This site posed a mixed chemical problem: a binder had to satisfy the backbone hydrogen-bonding groups of a strand, cover the greasy helical surface beside it, and accommodate the charged side chains around both. The target was a luciferase-like domain-containing protein from Streptomyces, and the binder was a 66-residue miniprotein. All structures and outcomes here were computed predictions, and none was measured at the bench.

Target sequence: MPGSTTGALAPVTAEELDERVATYRRLAEGRKEPAELNVLIQMVAVTEDREGAVRPMLPHVPHLSLEQALELPILLTGTLDEIVDQVRRQRERYGFSYLTVLEPYMEAFAPVIAALRGE

Starting binder: MAKVIEVDFDEELFKLLEKALKILEKYLDDDDYTVEIFRFGDKAFATIRSKDDTLKFAFINSKYKS

Predicted starting complex, target first:
Amino acid sequence: MPGSTTGALAPVTAEELDERVATYRRLAEGRKEPAELNVLIQMVAVTEDREGAVRPMLPHVPHLSLEQALELPILLTGTLDEIVDQVRRQRERYGFSYLTVLEPYMEAFAPVIAALRGE
Amino acid sequence: MAKVIEVDFDEELFKLLEKALKILEKYLDDDDYTVEIFRFGDKAFATIRSKDDTLKFAFINSKYKS
Repeated sequence: MPGSTTGALAPVTAEELDERVATYRRLAEGRKEPAELNVLIQMVAVTEDREGAVRPMLPHVPHLSLEQALELPILLTGTLDEIVDQVRRQRERYGFSYLTVLEPYMEAFAPVIAALRGE
Repeated sequence: MAKVIEVDFDEELFKLLEKALKILEKYLDDDDYTVEIFRFGDKAFATIRSKDDTLKFAFINSKYKS
């Protein structure tokens, strides 16, 4: 539906996502069952060059700078250790219950899953 | 082999399941997780859960099968 979900049209900044999560949690307060928050990861790039991985995405988010795009929670980039750290920080910051990863990135993401086992 | 929970039967779901299991077996023991496959709308999902319910991830077909 046009205009029904603004997140479906363009990524928000990390700070805007903070605001949306806070609003959701306030509205969900008092529920017997906590709602699960999920994020759809748009890219997983295991690389020493995070900027090189993100720069091709900039035409899709013309309202964001490179620096802002590097902060997007939907773009996981860096070495394996850096990606694991990104996931940990995002779970702590936003409270995501779990992450959904597009099929082309399954191989890159599998060792991240193993590193996070039991957390 | 990891426990498989199937909620819908079609070729796309089986391919996603097979790919997920083959990839995950490189890093996880069979007894440590389950994979549930299902379709929601035009998307196919493979949801991975650890036995202790602390590890939750999903793989999704990038889009389609309409």

Each variant was made from the best design so far, and its mutations were carried forward only where stated. Mutated positions always belong to the binder.

## Variant 1: positions 29 and 59

D to T at position 29 came with F to L at position 59. Loop residue D29 had no steady partner, while F59, on the binder's fourth strand, lay against target V101, M106 and I113. The variant underperformed badly in silico, and no reliable binding arrangement emerged. Leucine may have underfilled the hydrophobic patch, though neither mutation was tested alone.

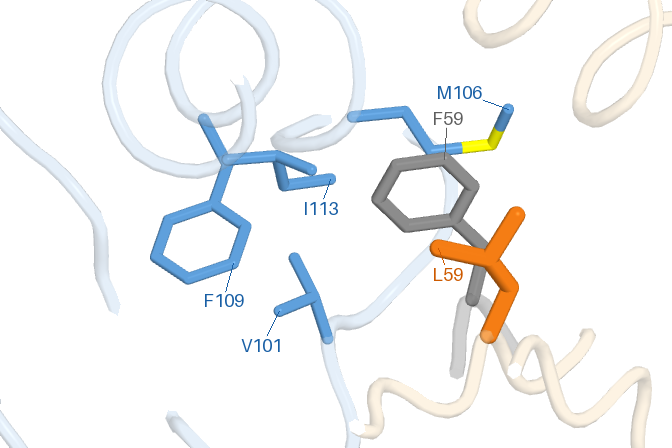
F to L at position 59 near target V101, M106, F109 and I113, with the old side chain gray, the new one orange and target residues blue. Each close-up shows one of several predicted models, with close polar atoms joined by dashes; the description keeps to bonds found in a majority of the models.

## Variant 2: positions 56 and 58

The fourth strand received K to I at position 56 and A to S at position 58. K56 had formed a salt bridge with target E36 and touched Y98; A58 had touched target Y98 and T100. The pair was predicted to be harmless. I56 lost the salt bridge but made backbone hydrogen bonds with target S97 and L99, while S58 kept its backbone pairing and left Y98. Gains and losses may have cancelled.

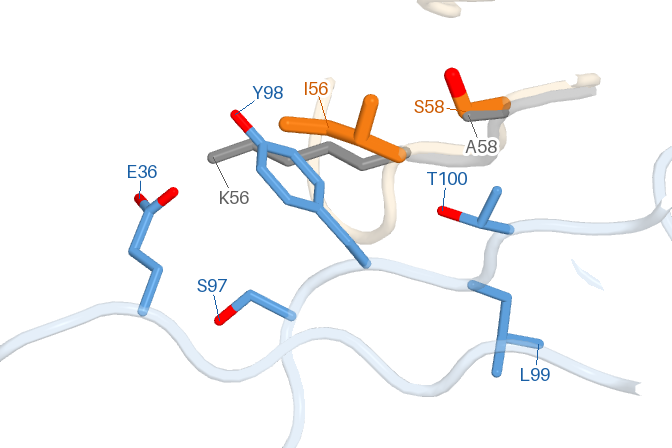
K to I at position 56 and A to S at position 58, near target E36, Y98 and T100.

## Variant 3: position 60

I to Q at position 60 replaced a strand residue resting on target T100 and L102. The mutation was predicted to be helpful and was kept. Q60 retained the L102 contact and the backbone bonds to target V101 and E103. No new contact explained the gain, though a polar tip may suit a partly exposed position.

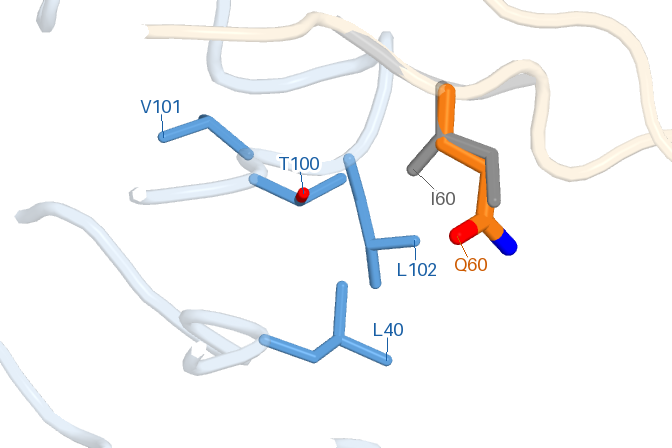
I to Q at position 60, near target T100, V101 and L102.

## Variant 4: positions 23 and 56

I to F at position 23 accompanied K to R at position 56. I23, in the first helix, had touched target M106 and E107; K56 had engaged target E36 and the strand from S97 to L99. The combination was predicted to be very harmful, leaving the binder's placement uncertain. Since other variants tolerated changes at 56, crowding by the ring at 23 was a plausible but unproven cause.

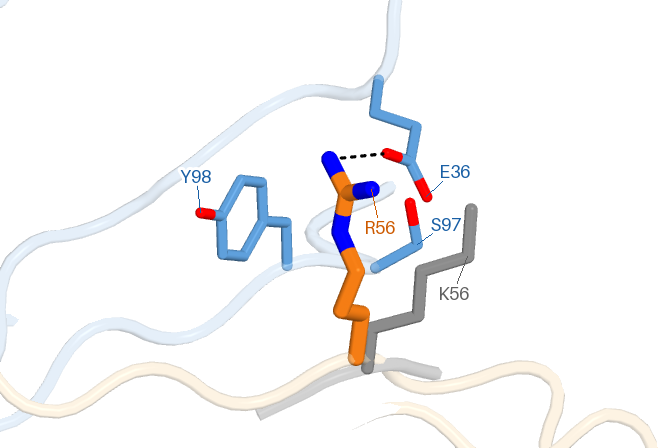
K to R at position 56, near target E36, S97 and Y98.

## Variant 5: position 62

S to L at position 62 altered a loop residue that only grazed target E103 and P104. Computed performance was essentially unchanged. Leucine settled against target L102 and P104, but this contact was perhaps too peripheral to matter.

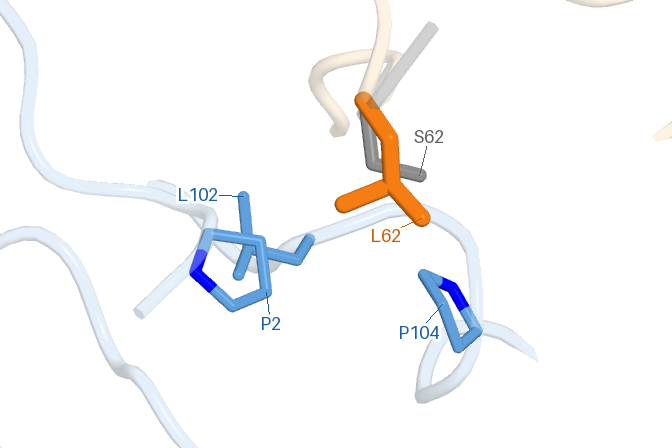
S to L at position 62, near target L102 and P104.

## Variant 6: positions 26 and 61

Next came K to Y at position 26 and N to P at position 61. Helical K26 had paired with target E107, and N61 had brushed target E103. The variant underperformed in silico. Y26 found no lasting partner, P61 stayed marginal, and binder D53 and T54 lost hydrogen bonds to the target's tail. The missing salt bridge or proline's restricted backbone could have been responsible.

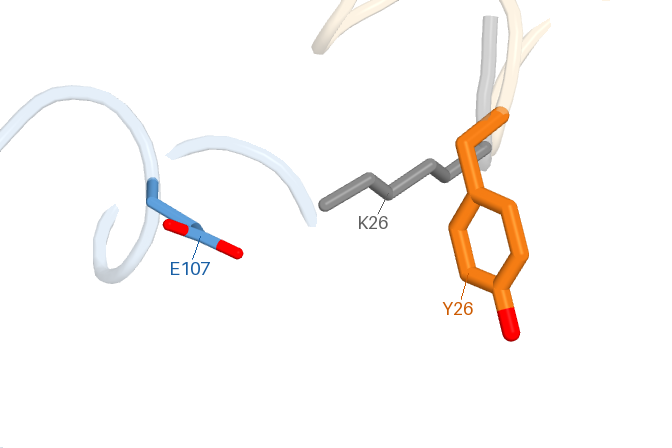
K to Y at position 26, near target E107.

## Variant 7: positions 53 and 59

D to A at position 53 joined F to Y at position 59. Loop residue D53 had hydrogen-bonded to the backbone of target G118, and F59 had covered target M106 and I113. Together they were predicted to be harmless. A53 merely touched G118, while Y59 kept the ring's contacts and bonded to the M106 backbone, possibly offsetting that loss.

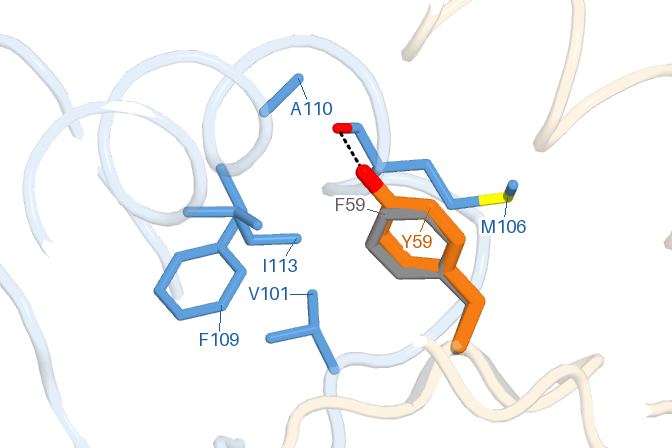
F to Y at position 59, near target M106, F109 and I113.

## Variant 8: position 28

L to G at position 28 changed a loop residue nestled against target A114 and R117. This single mutation was predicted to be severely harmful, with no dependable model of the complex. Glycine removes the side chain and frees the backbone, so it probably cost both hydrophobic contact and loop order.

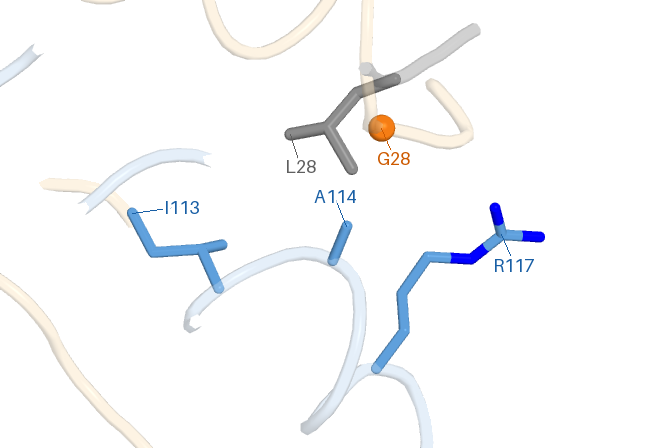
L to G at position 28, near target I113, A114 and R117.

## Variant 9: positions 19 and 47

K to R at position 19 was paired with T to E at position 47. Helical K19 had salt-bridged target E103 and touched M106; T47, on the third strand, had scarcely reached target M1 and Y98. The variant outperformed the best design so far in silico, and both mutations stayed. R19 preserved lysine's partners, while the longer E47 lay against Y98 and hydrogen-bonded to it. That bond offered a likely explanation, although arginine may also have contributed.

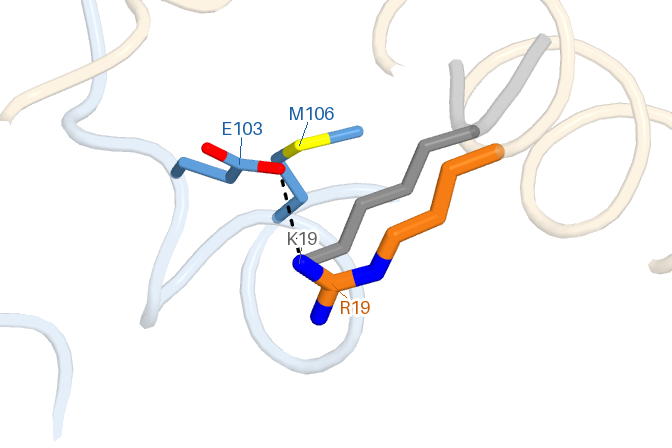
K to R at position 19, near target E103 and M106.

## Variant 10: positions 27 and 47

The mutations were Y to W at position 27 and E to K at position 47. Helical Y27 had rested on target A110 and P111, and E47 had bonded to target Y98. They were predicted to be harmful. Both new residues touched the same partners, but the Y98 hydrogen bond vanished. Lysine cannot accept such a bond, which may explain the decline, as might tryptophan's bulk.

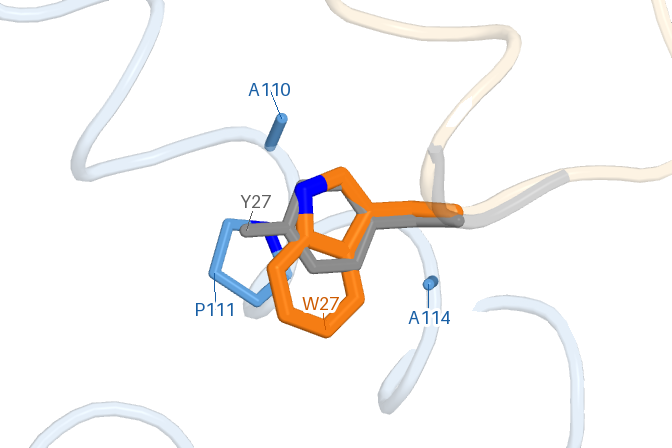
Y to W at position 27, near target A110 and P111.

## Variant 11: position 57

F to Y at position 57 added a hydroxyl to a fourth-strand ring seated among target L99, F109, I113 and L116. It was predicted to be harmless. Tyrosine lost only L116, and the preceding binder loop gained backbone bonds to target E119, perhaps in compensation.

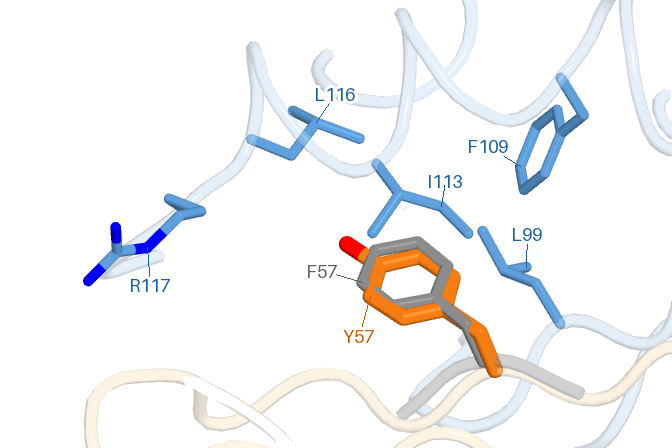
F to Y at position 57, near target L99, F109, I113 and L116.

## Variant 12: positions 55 and 57

Here F to Y at position 57, in that same hydrophobic patch, came with L to H at position 55. Loop residue L55 had contacted target R91, S97, L99 and L116. This pairing underperformed in silico. H55 engaged target E119 instead, Y57 hydrogen-bonded to target R91, and binder K26 lost its salt bridge. Because tyrosine alone had been tolerated, losing leucine's nonpolar packing was the likelier cause, at least alongside Y57.

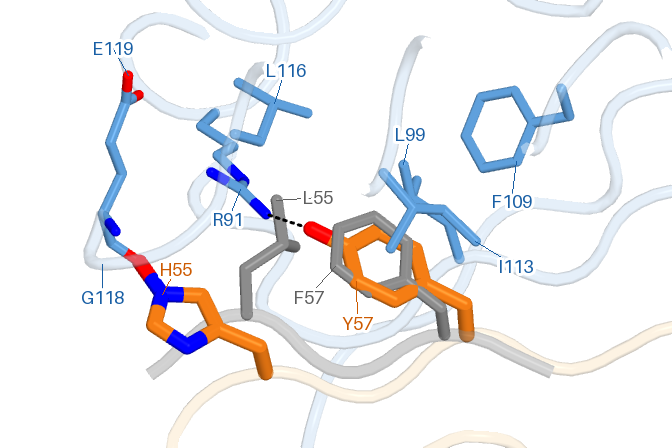
L to H at position 55 and F to Y at position 57, near target R91, L99, L116 and E119.

## Variant 13: position 56

K to T at position 56 replaced the lysine that reached target E36 and Y98. The prediction hardly moved. Threonine gave up the salt bridge but kept Y98 and the backbone bonds to target S97 and L99, suggesting that the charge was dispensable.

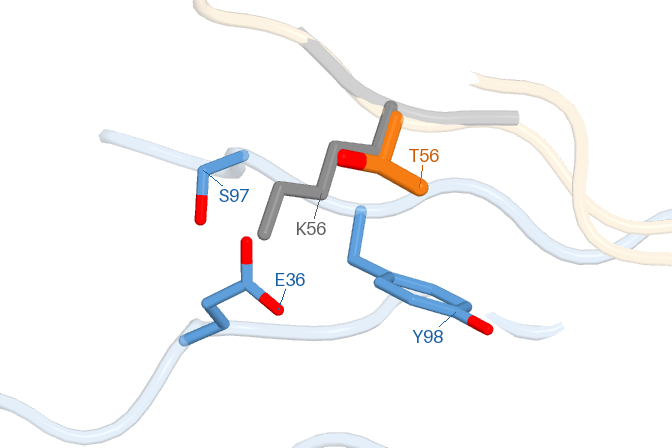
K to T at position 56, near target E36, S97 and Y98.

## Variant 14: position 40

F to E at position 40 changed a second-strand residue with no consistent target contact. It was predicted to be harmless. Glutamate found no partner either, which probably explained why so large a chemical change mattered so little.

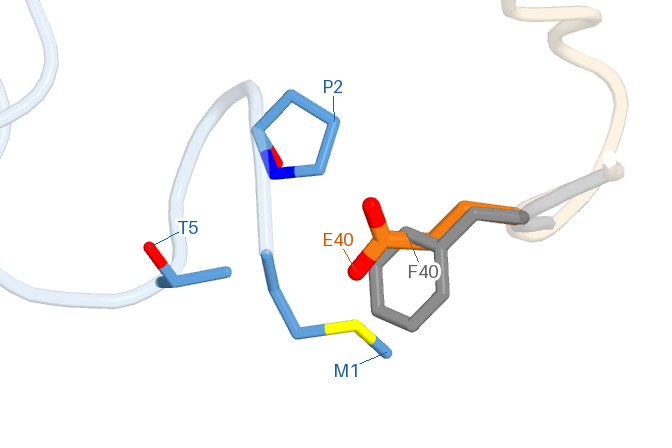
F to E at position 40, with target M1, P2 and T5.

## Variant 15: positions 45 and 57

F to L at position 45 accompanied F to I at position 57. F45, on the third strand, had leaned on target T100, and F57 on target L99, F109, I113 and L116. The pair was predicted to be harmful. L45 hardly reached T100, I57 missed L116, and binder T54 lost hydrogen bonds to target R91 and E119. Either smaller side chain may have filled its space less well than a ring.

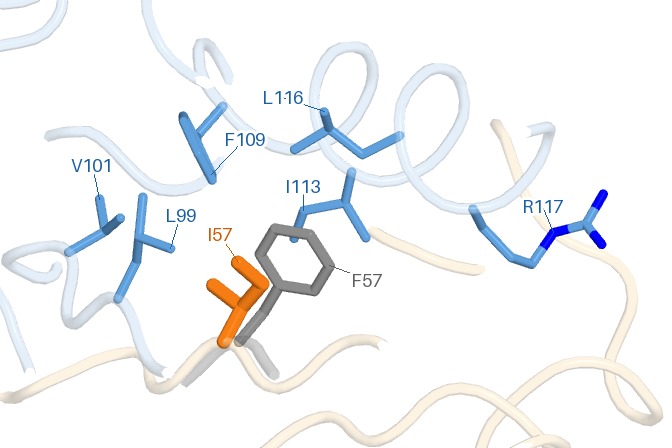
F to I at position 57, near target L99, F109, I113 and L116.

## Variant 16: positions 56 and 57

K to T at position 56 and F to Y at position 57 were now combined. K56 had reached target E36 and Y98, while F57 occupied the hydrophobic patch. Although each mutation had been neutral alone, together they outperformed the best design so far in silico and were kept. These positions lost target E36 and L116, but binder D52 and T54 gained backbone bonds to target G118 and E119, and binder D53 met target R117. Strand-favoring threonine and tyrosine may jointly have settled the loop against the target's tail.

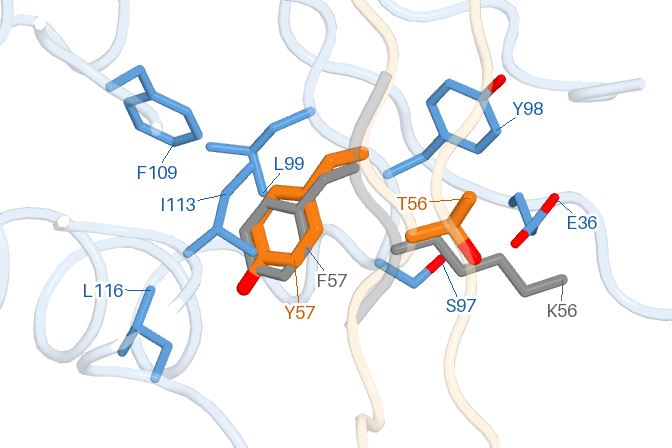
K to T at position 56 and F to Y at position 57, near target E36, Y98, F109 and I113.

## Variant 17: positions 52 and 61

D to K at position 52 came with N to Y at position 61. D52 had shared a backbone bond with target G118, and N61 had skimmed target E103. The mutations were predicted to be helpful and were carried forward. K52 only brushed the target's tail, but Y61 lay against E103, binder Y27 bonded to target E107, and binder L28 regained target R117. The added packing may have outweighed the lost bond, though neither mutation was isolated.

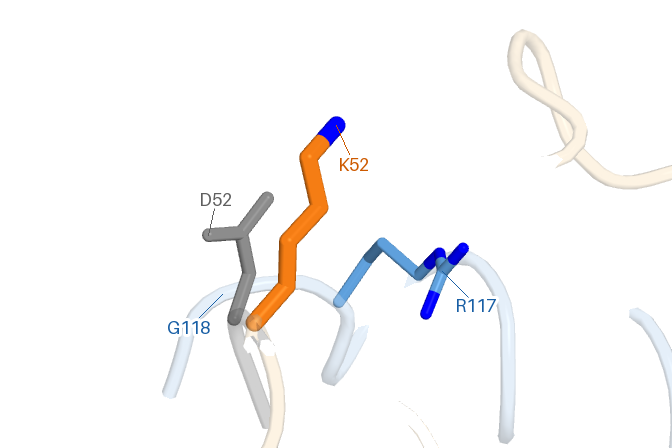
D to K at position 52, near target R117 and G118.

## Variant 18: positions 56 and 57

T to K at position 56 and Y to F at position 57 restored the original residues. T56 had touched target Y98, and Y57 target L99, F109 and I113. The reversal underperformed in silico. K56 recovered target E36 and F57 recovered target L116, but binder R49 lost its own salt bridge to E36, and binder L55 left target F96. Lysine may simply have competed with arginine for the same carboxylate.

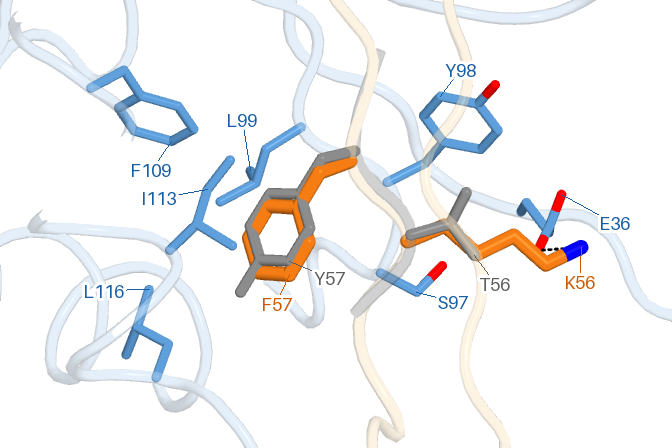
T to K at position 56 and Y to F at position 57, near target E36, Y98, F109 and L116.

## What the predictions favored

Variant 17 was the overall best and far outperformed the starting design in silico. Its new residues were R19, E47, K52, T56, Y57, Q60 and Y61.

Final binder: MAKVIEVDFDEELFKLLERALKILEKYLDDDDYTVEIFRFGDKAFAEIRSKKDTLTYAFQYSKYKS

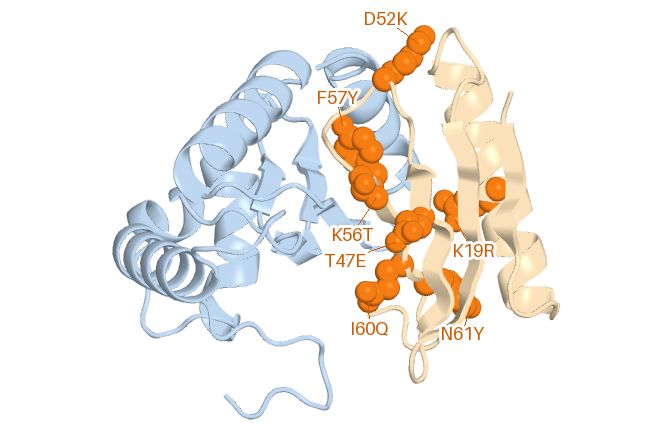
The final complex, with the target pale blue, the binder pale orange and side chains that differ from the start as orange spheres.

The predictions favored a binder strand, positions 56 to 60, paired backbone to backbone with target S97 to E103. Aromatic rings at binder positions 57 and 59 covered target L99, M106, F109 and I113, flanked by aliphatic side chains at binder positions 23, 28 and 55. Binder T56 and Y57 were favored as a pair, as were K52 and Y61, and glutamine was preferred to isoleucine at 60.

Around this core, the favored design offered complementary polar groups: positive side chains at 19, 26 and 49 for target E103, E107 and E36, acidic loop residues for target R117, and a hydrogen-bond acceptor at 47 for target Y98. The clearest thing to avoid was glycine at 28. Less certainly, because these came in paired mutations, the predictions argued against shrinking the rings at 45, 57 and 59, enlarging 23 or 27, removing the charge at 26, reversing it at 47, and placing histidine at 55 or proline at 61.